User: Which surface does this minibinder cover on its target, an S-adenosyl methyltransferase from Nocardia?

Target: MCGMTDDVALDVNQPSKARIYDYFLGGKDNYPSDRAAAAQVEKAFPNIRRAARENRNFMVKATKFLAGERGIRRFLDLGTGIPTAPNLHQVVHEIQPESRIVYVDNDPVVLAHAQAFGSLDGTAEGLVDFLNIDLTDIDRLIESEEFRNLLDEPVAVSCFGILHFFPDPVPYTIVDKIMAAVPSGSYLSITHATPDLNPALAEVGEVYRSNKMDAFPRTHAEISHFFRDLELIEPGVVVSRVWPTPDETPAGEVGNAKTAAELDAEIAFFCGMARKP

Starting binder: SEEEEIFKEDDEDYEIFKKAYNRKGMKKLYKRLVEAFKKKNREEVYEVVDEMIEEAYKFFKKQGFSDDEVNDLMNKFFKKVIKRAKKEVREEKR

Structure prediction before any mutation:
């Protein structure tokens, strides 16, 4: 039985953060291991699928604001995940069709699928790049040709639901180095899980860590610290439903009685956007 | 050759990519990918890419590369394969 001593398990049996997120959005680019981990998360925080959709809603709102009102034509998306329509580049290209987008993720499964799906959707050649880079080695990103090609104009940098997967001080180092490398007039947008809106997020963090995935939800103050050297866009670091202005509440004639606190607890993340002076 | 059209012979990774491509049904998966692109069949693209990932990943791991090296090789391999498959679809539409 000599051939039996090389007992290597497939890495696709290790759940990944991006594939779990895809599952919560109703996508199909996930494996049984991702779905099993997702079920544990869902038990700890039953509203996780709504939170995932609200994170996507913020991506759309932020992207429209940046591409439209602020005229941004260079986008860097960190921790991209598997594409689920509408994708960031699709939102951008409806407004600014010649914009360049760089997507970064260190999961080769995610990137292979993203590249294949990008080919299906008629994405313009040369405007969208996918980089396989581990953000803990942020200098590799900064030194890449694809990143440097964004720097001819202000860059919108997005970190949607990714920074809470790094222990201190790593996510601050990532953001600080990227924002130091981009031009004045560039933007930083963040969404970040928080126990301040819902204490269940501490349990969610423990579930991720029990599945060998680092996860560190942060307080409002800790999340605000990412923007400390930047000019926050009103209303600052807030829940997504009030950014940039409160969504019109569908005051239900059918008795929607949820308080703001109850709605915020279902979302369980803060968002923010800031300009580099 | 087909390998030379997908992977440039002067690429430092050419020989390892050639071996991966010639592994256990990978060529058949490539042809399925091209057909799936032609039909814009998202479900078939997902299934084919998933199978290609599994086979390429197992191969690169067995070669003794570090996790970082495998990730890099996987990204480069699929970038070249998908780029070529897209080009083949364009050429056949004429």
């Amino acid at each position: 039985m000599c051939g039996m001593t090389d007992d290597v398990a497939l890495d696709v049996n290790q759940p990944s953060k991006a594939r779990i997120y895809d599952y919560f959005l109703g996508g199909k680019d996930n494996y049984p291991s991702d779905r099993a981990a997702a079920a544990q998360v869902e038990k700890a925080f039953p509203n996780i699928r709504r939170a995932a959709r609200e994170n996507r809603n913020f991506m759309v709102k932020a992207t429209k604001f940046l591409a439209g009102e602020r005229g941004i034509r260079r986008f860097l998306d960190l921790g991209t995940g598997i594409p689920t329509a509408p994708n960031l580049h699709q939102v951008v290209h409806e407004i600014q069709p010649e914009s360049r987008i760089v997507y970064v993720d260190n999961d080769p499964v995610v990137l292979a699928h993203a590249q294949a799906f990008g080919s299906l959707d008629g994405t313009a050649e040369g405007l969208v790049d996918f980089l396989n880079i581990d953000l803990t080695d942020i200098d590799r990103l900064i030194e890449s040709e694809e990143f440097r090609n964004l720097l001819d104009e202000p860059v919108a940098v997005s970190c949607f639901g990714i920074l809470h997967f790094f222990p201190d001080p790593v996510p601050y180092t990532i953001v600080d180095k990227i924002m130091a490398a981009v031009p004045s007039g560039s933007y930083l947008s963040i969404t970040h899980a928080t126990p301040d809106l819902n204490p269940a997020l501490a349990e969610v963090g423990e579930v991720y860590r029990s599945n060998k995935m680092d996860a560190f939800p942060r307080t409002h103050a800790e999340i605000s610290h990412f923007f400390r050297d930047l000019e926050l866009i009103e209303p600052g670091v807030v829940v997504s439903r009030v950014w940039p202005t409160p969504d019109e509440t569908p005051a239900g004639e059918v008795g929607n009685a949820k308080t703001a606190a109850e709605l915020d607890a279902e979302i369980a993340f803060f968002c923010g956007m800031a300009r580099k002076p | 050759s087909e390998e030379e059209e997908i992977f440039k012979e002067d690429d430092e990774d050419y020989e390892i990519f050639k071996k991966a491509y010639n592994r256990k049904g990978m060529k058949k998966l490539y042809k399925r990918l091209v057909e799936a692109f032609k039909k814009k069949n998202r479900e078939e693209v997902y299934e084919v890419v998933d199978e290609m990932i599994e086979e390429a990943y197992k191969f690169f791991k067995k070669q003794g590369f570090s996790d970082d090296e495998v990730n890099d090789l996987m990204n480069k391999f699929f970038k070249k394969v998908i780029k070529r498959a897209k080009k083949e679809v364009r050429e056949e539409k004429r």

Model: Mainly through its fourth and fifth helices, it covers a largely nonpolar helical stretch bordered by polar loops and a strand. The stretch runs from target Pro108 to Leu120, with target Asp29, Tyr31 and Asn132 around it. All structures and binding outcomes here are computational predictions, not measurements.

User: What do V49F in helix 4 and N75P and I82L in helix 5 do together?

Model: They are expected to hurt greatly. The original residues touch target Ala112 and His113, Asn132, and Gln115 and Ala116, respectively, but the mutant cannot be placed reliably. Proline may disrupt the helix, or phenylalanine may crowd the interface; the trial cannot separate these effects.

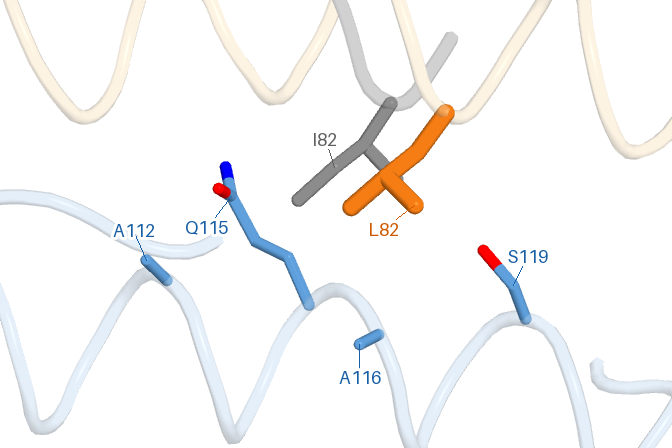
I82L near target Gln115 and Ala116, with the old side chain gray, the new one orange and target residues blue. The close-ups each come from a single predicted structure, whose polar contacts are dashed; the discussion ignores those that don't recur across predictions.

User: And Y46S, in helix 4?

Model: It is predicted to bind better and becomes the best design so far. Tyrosine lies against target Asp29, His113 and Phe117, whereas serine hydrogen-bonds to Asp29. A small polar group may suit this acidic edge, although a hydrogen bond to target Tyr31 and a salt bridge to target Glu125 disappear elsewhere.

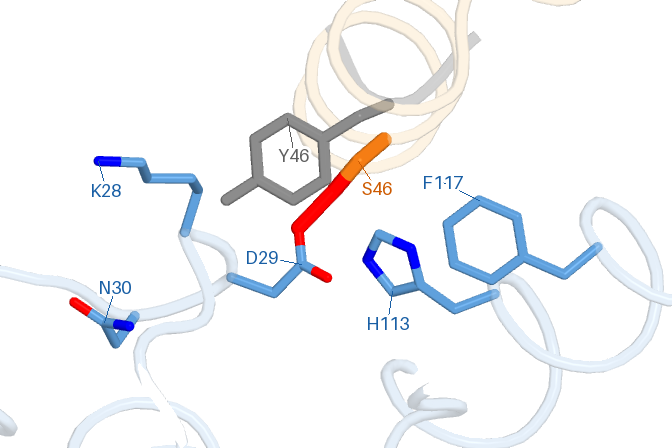
Y46S near target Asp29, His113 and Phe117.

User: What about N75L?

Model: This is expected to hurt. Asparagine only grazes target Gln115, while leucine rests on target Leu111 and Asn132, so the contacts don't explain the loss.

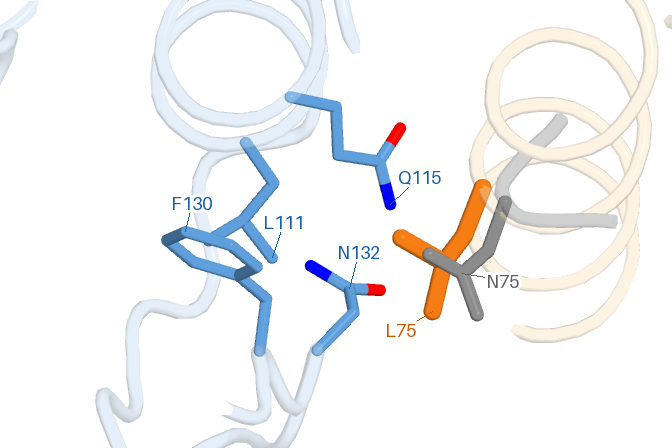
N75L near target Leu111, Gln115 and Asn132.

User: How does V45T, in helix 4, fare?

Model: The design is more likely to bind, by the model, so the mutation stays. Threonine, similar to valine in shape, keeps the contact with target Leu120 and adds Phe117. Binder Ser46 also reaches that ring, and binder Arg42 hydrogen-bonds to the target's Pro83 backbone, suggesting a closer local fit.

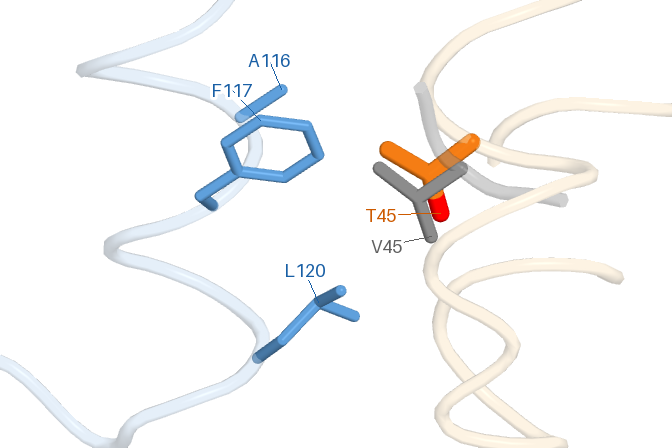
V45T near target Phe117 and Leu120.

User: And E35Q, in helix 3?

Model: Predicted binding hardly changes, and the mutation is dropped. Neither side chain makes lasting contact with the target, so the charge probably matters little.

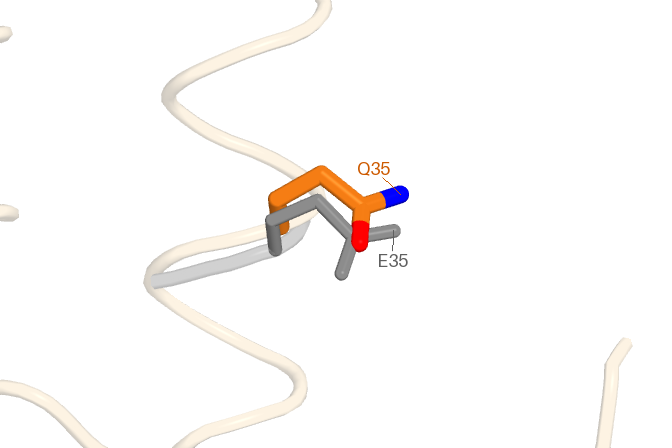
E35Q, with no target residue close enough to draw.

User: What about N41D in a loop, with D72Q and I82F in helix 5?

Model: They are expected to make little difference and are not kept. Position 41 loses a faint contact with target Leu120. Position 72 trades a brush with target Arg140 for a hydrogen bond to the target's Asn132 backbone, while binder Asp68 pairs with that arginine. Phenylalanine adds target Ala112. Gains and costs may cancel.

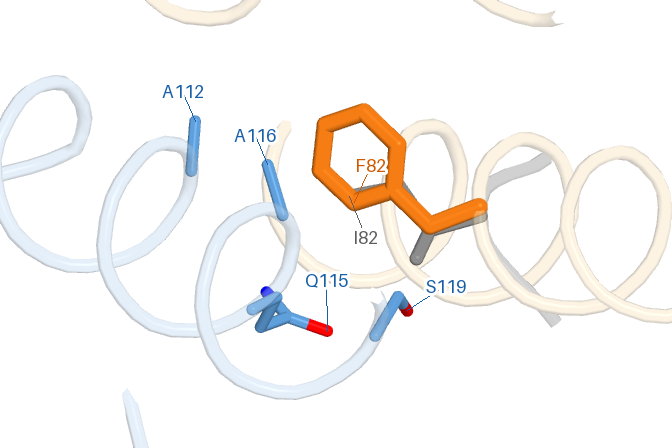
I82F near target Ala112, Gln115 and Ala116.

User: And I82F alone?

Model: It is predicted to bind worse than the best design so far. The ring keeps isoleucine's contacts with target Gln115 and Ala116 and again adds Ala112. That doesn't explain the loss, but it shows that more contact need not mean a better prediction.

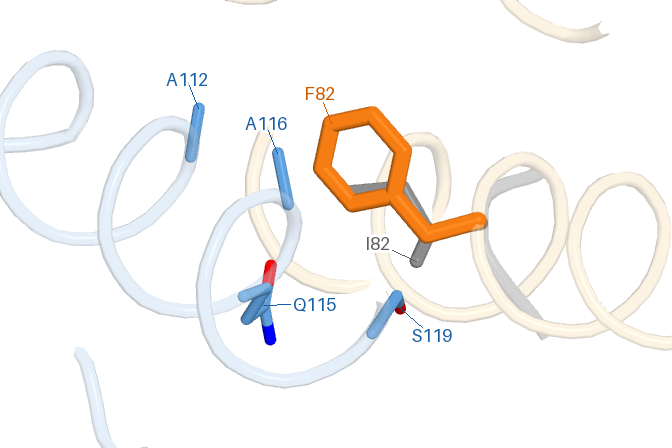
I82F beside target Ala112, Ala116 and Ser119.

User: What happens with F37Y in helix 3 and R42H in helix 4?

Model: Binding becomes far less likely, by the model. Histidine still touches target Phe117 but lacks arginine's salt bridge to Asp29 and backbone bond to Pro83. Tyrosine hydrogen-bonds to the target's Ala116 backbone but leaves Ser119, and the binder shifts. Losing the long, positive side chain is a plausible cause, though neither mutation is isolated.

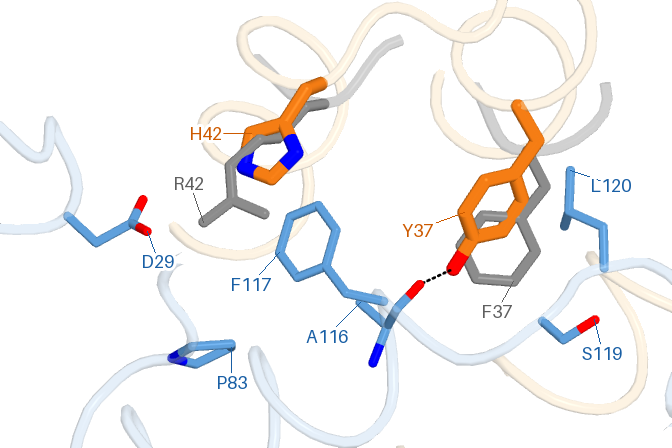
F37Y and R42H near target Asp29, Pro83, Ala116 and Phe117.

User: And N71E, in helix 5?

Model: That is expected to hurt. Both side chains lean on target Pro108, so the contacts offer no reason. A charge may be costly beside that nonpolar ring.

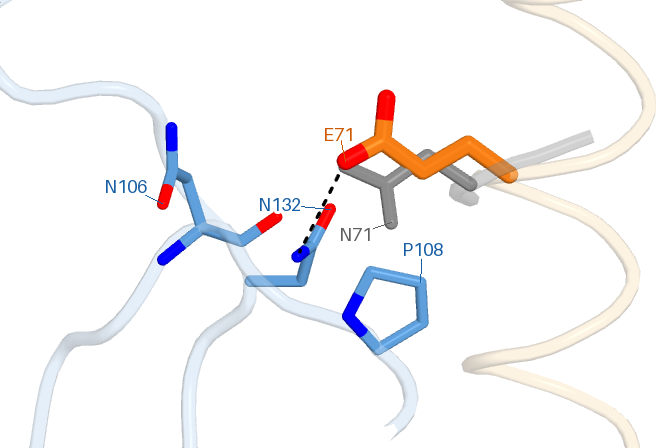
N71E near target Pro108 and Asn132.

User: How about D72Q, N75L and I82F together?

Model: This combination is predicted to bind better and is carried forward. Leucine replaces asparagine's contact with target Asn132 by settling against target Leu111, Phe130 and Leu131. Glutamine bonds to the target's Asn132 backbone, phenylalanine adds target Ala112, and binder Asp68 gains a salt bridge to target Arg140. N75L and I82F are each unfavorable alone, so their value seems to depend on their neighbors.

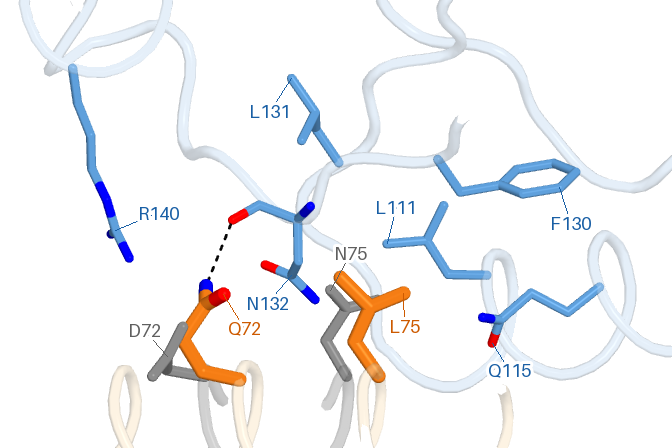
N75L and D72Q near target Leu111, Phe130, Leu131 and Asn132.

User: What about Y57I in helix 4, with L75I and F82L?

Model: These are expected to hurt badly. Position 57 only skims the loop around target Val8 either way. Binder Ile75 keeps target Leu111 and adds Pro108 but loses Phe130, Leu131 and the bond to Gln115, while binder Leu82 loses target Ala112. Isoleucine branches closer to the backbone and may fit poorly at 75, but any of the mutations could contribute.

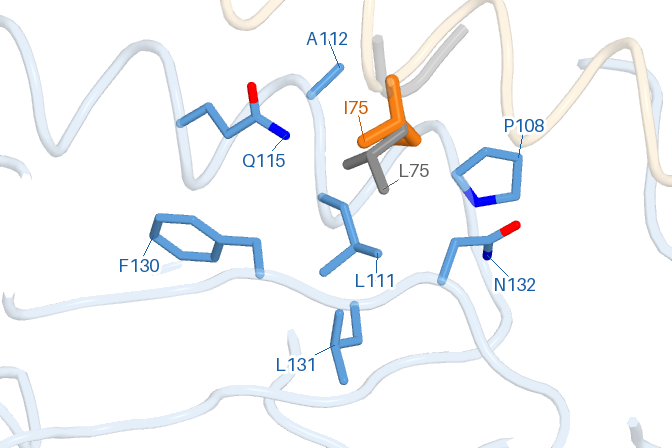
L75I near target Pro108, Leu111 and Phe130.

User: And K62F in helix 4, with D68F in helix 5?

Model: The design is predicted to bind far worse. Position 62, previously free, now touches target Thr5. At 68, a ring against target Arg140 replaces the salt bridge. Nonpolar contact may be a poor substitute for that charge pair, though the two mutations are not separated.

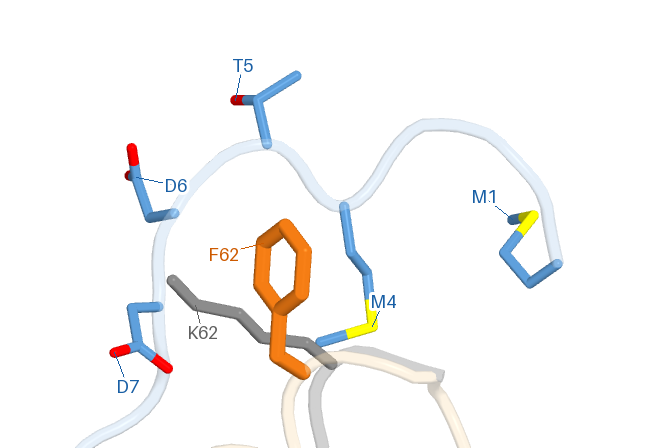
K62F near target Met4, Thr5 and Asp6.

User: What does K83R, in helix 5, do?

Model: Binding is about as likely as before, by the model, so lysine stays. Both side chains are positive and only brush target Glu125.

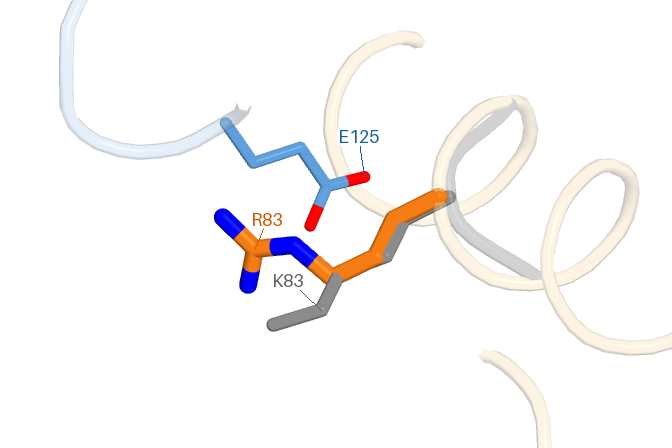
K83R near target Glu125.

User: And N41D in the loop, with F78L in helix 5?

Model: The pair is expected to help and joins the best design so far. Both positions lose contact: aspartate leaves target Leu120, and leucine merely grazes target Ala112, where phenylalanine rests. Elsewhere, binder Ser46, Glu54 and Gln72 gain hydrogen bonds to target His113, the Leu10 backbone and Asn132, respectively, while binder Leu75 leaves target Phe130 and Leu131. Less bulk may let the helices resettle, though N41D could also matter.

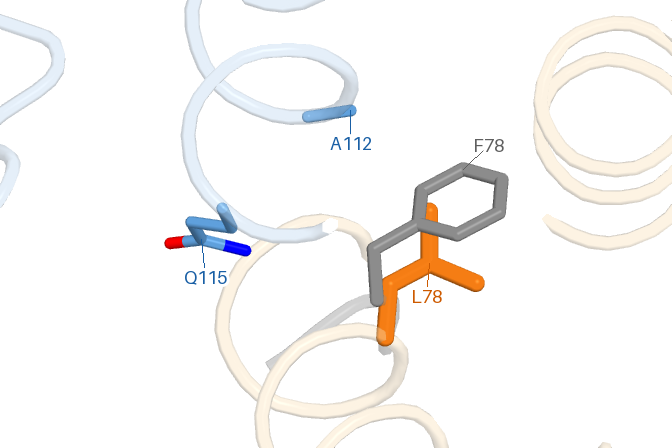
F78L near target Ala112 and Gln115.

User: What about T45V, V49A and E54D, all in helix 4?

Model: Little change in binding is predicted, and they are not kept. Valine adds target Leu120 to Phe117, alanine withdraws from target Ala112 and His113, and the shorter aspartate loses the bond to the target's Leu10 backbone. A new bond from binder Lys86 to the target's Leu120 backbone may help offset the losses.

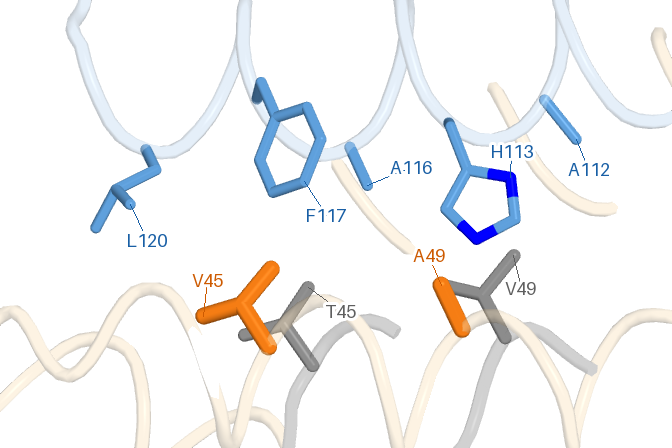
T45V and V49A near target Ala112, His113, Phe117 and Leu120.

User: And L75K?

Model: It is far less likely to bind, by the model. Lysine keeps target Leu111 and hydrogen-bonds to Asn132, but gives up leucine's contacts with target Pro108, Ala112 and Gln115. The binder shifts, and its Arg42, Ser46 and Asp50 lose polar links. A charge probably suits this nonpolar patch poorly.

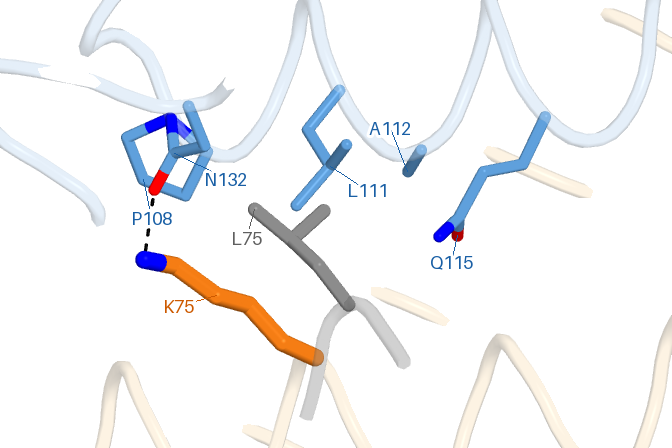
L75K near target Pro108, Leu111 and Asn132.

User: Which design is best overall, and what does this target want?

Model: The best carries N41D, V45T, Y46S, D72Q, N75L, F78L and I82F, and is predicted to bind far better than the start.

Final binder: SEEEEIFKEDDEDYEIFKKAYNRKGMKKLYKRLVEAFKKKDREETSEVVDEMIEEAYKFFKKQGFSDDEVNQLMLKFLKKVFKRAKKEVREEKR

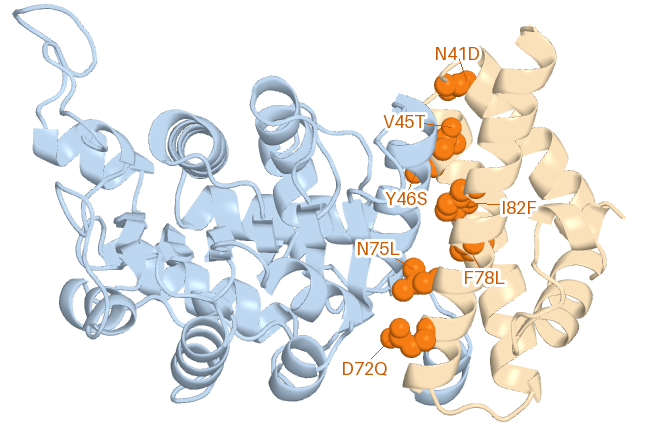
The final complex, with the target pale blue, the binder pale orange and changed side chains as orange spheres.

The predictions favor a nonpolar center, with binder Val49, Ile53, Leu75 and Phe82 along the target's helical stretch and binder Phe37 on target Leu120. Binder Leu75 and Phe82 are favored together with Gln72, and Leu78 together with Asp41.

Around that center, they favor small hydroxyl side chains, with binder Thr45 on target Phe117 and binder Ser46 bonding to target Asp29 and His113. Binder Gln72 supplies hydrogen bonds to target Asn132, while binder Arg42 and Asp68 complement the charges of target Asp29 and Arg140.

They disfavor lysine at binder position 75, glutamate at 71, and the combinations that put proline in helix 5 or replace binder Arg42 or Asp68.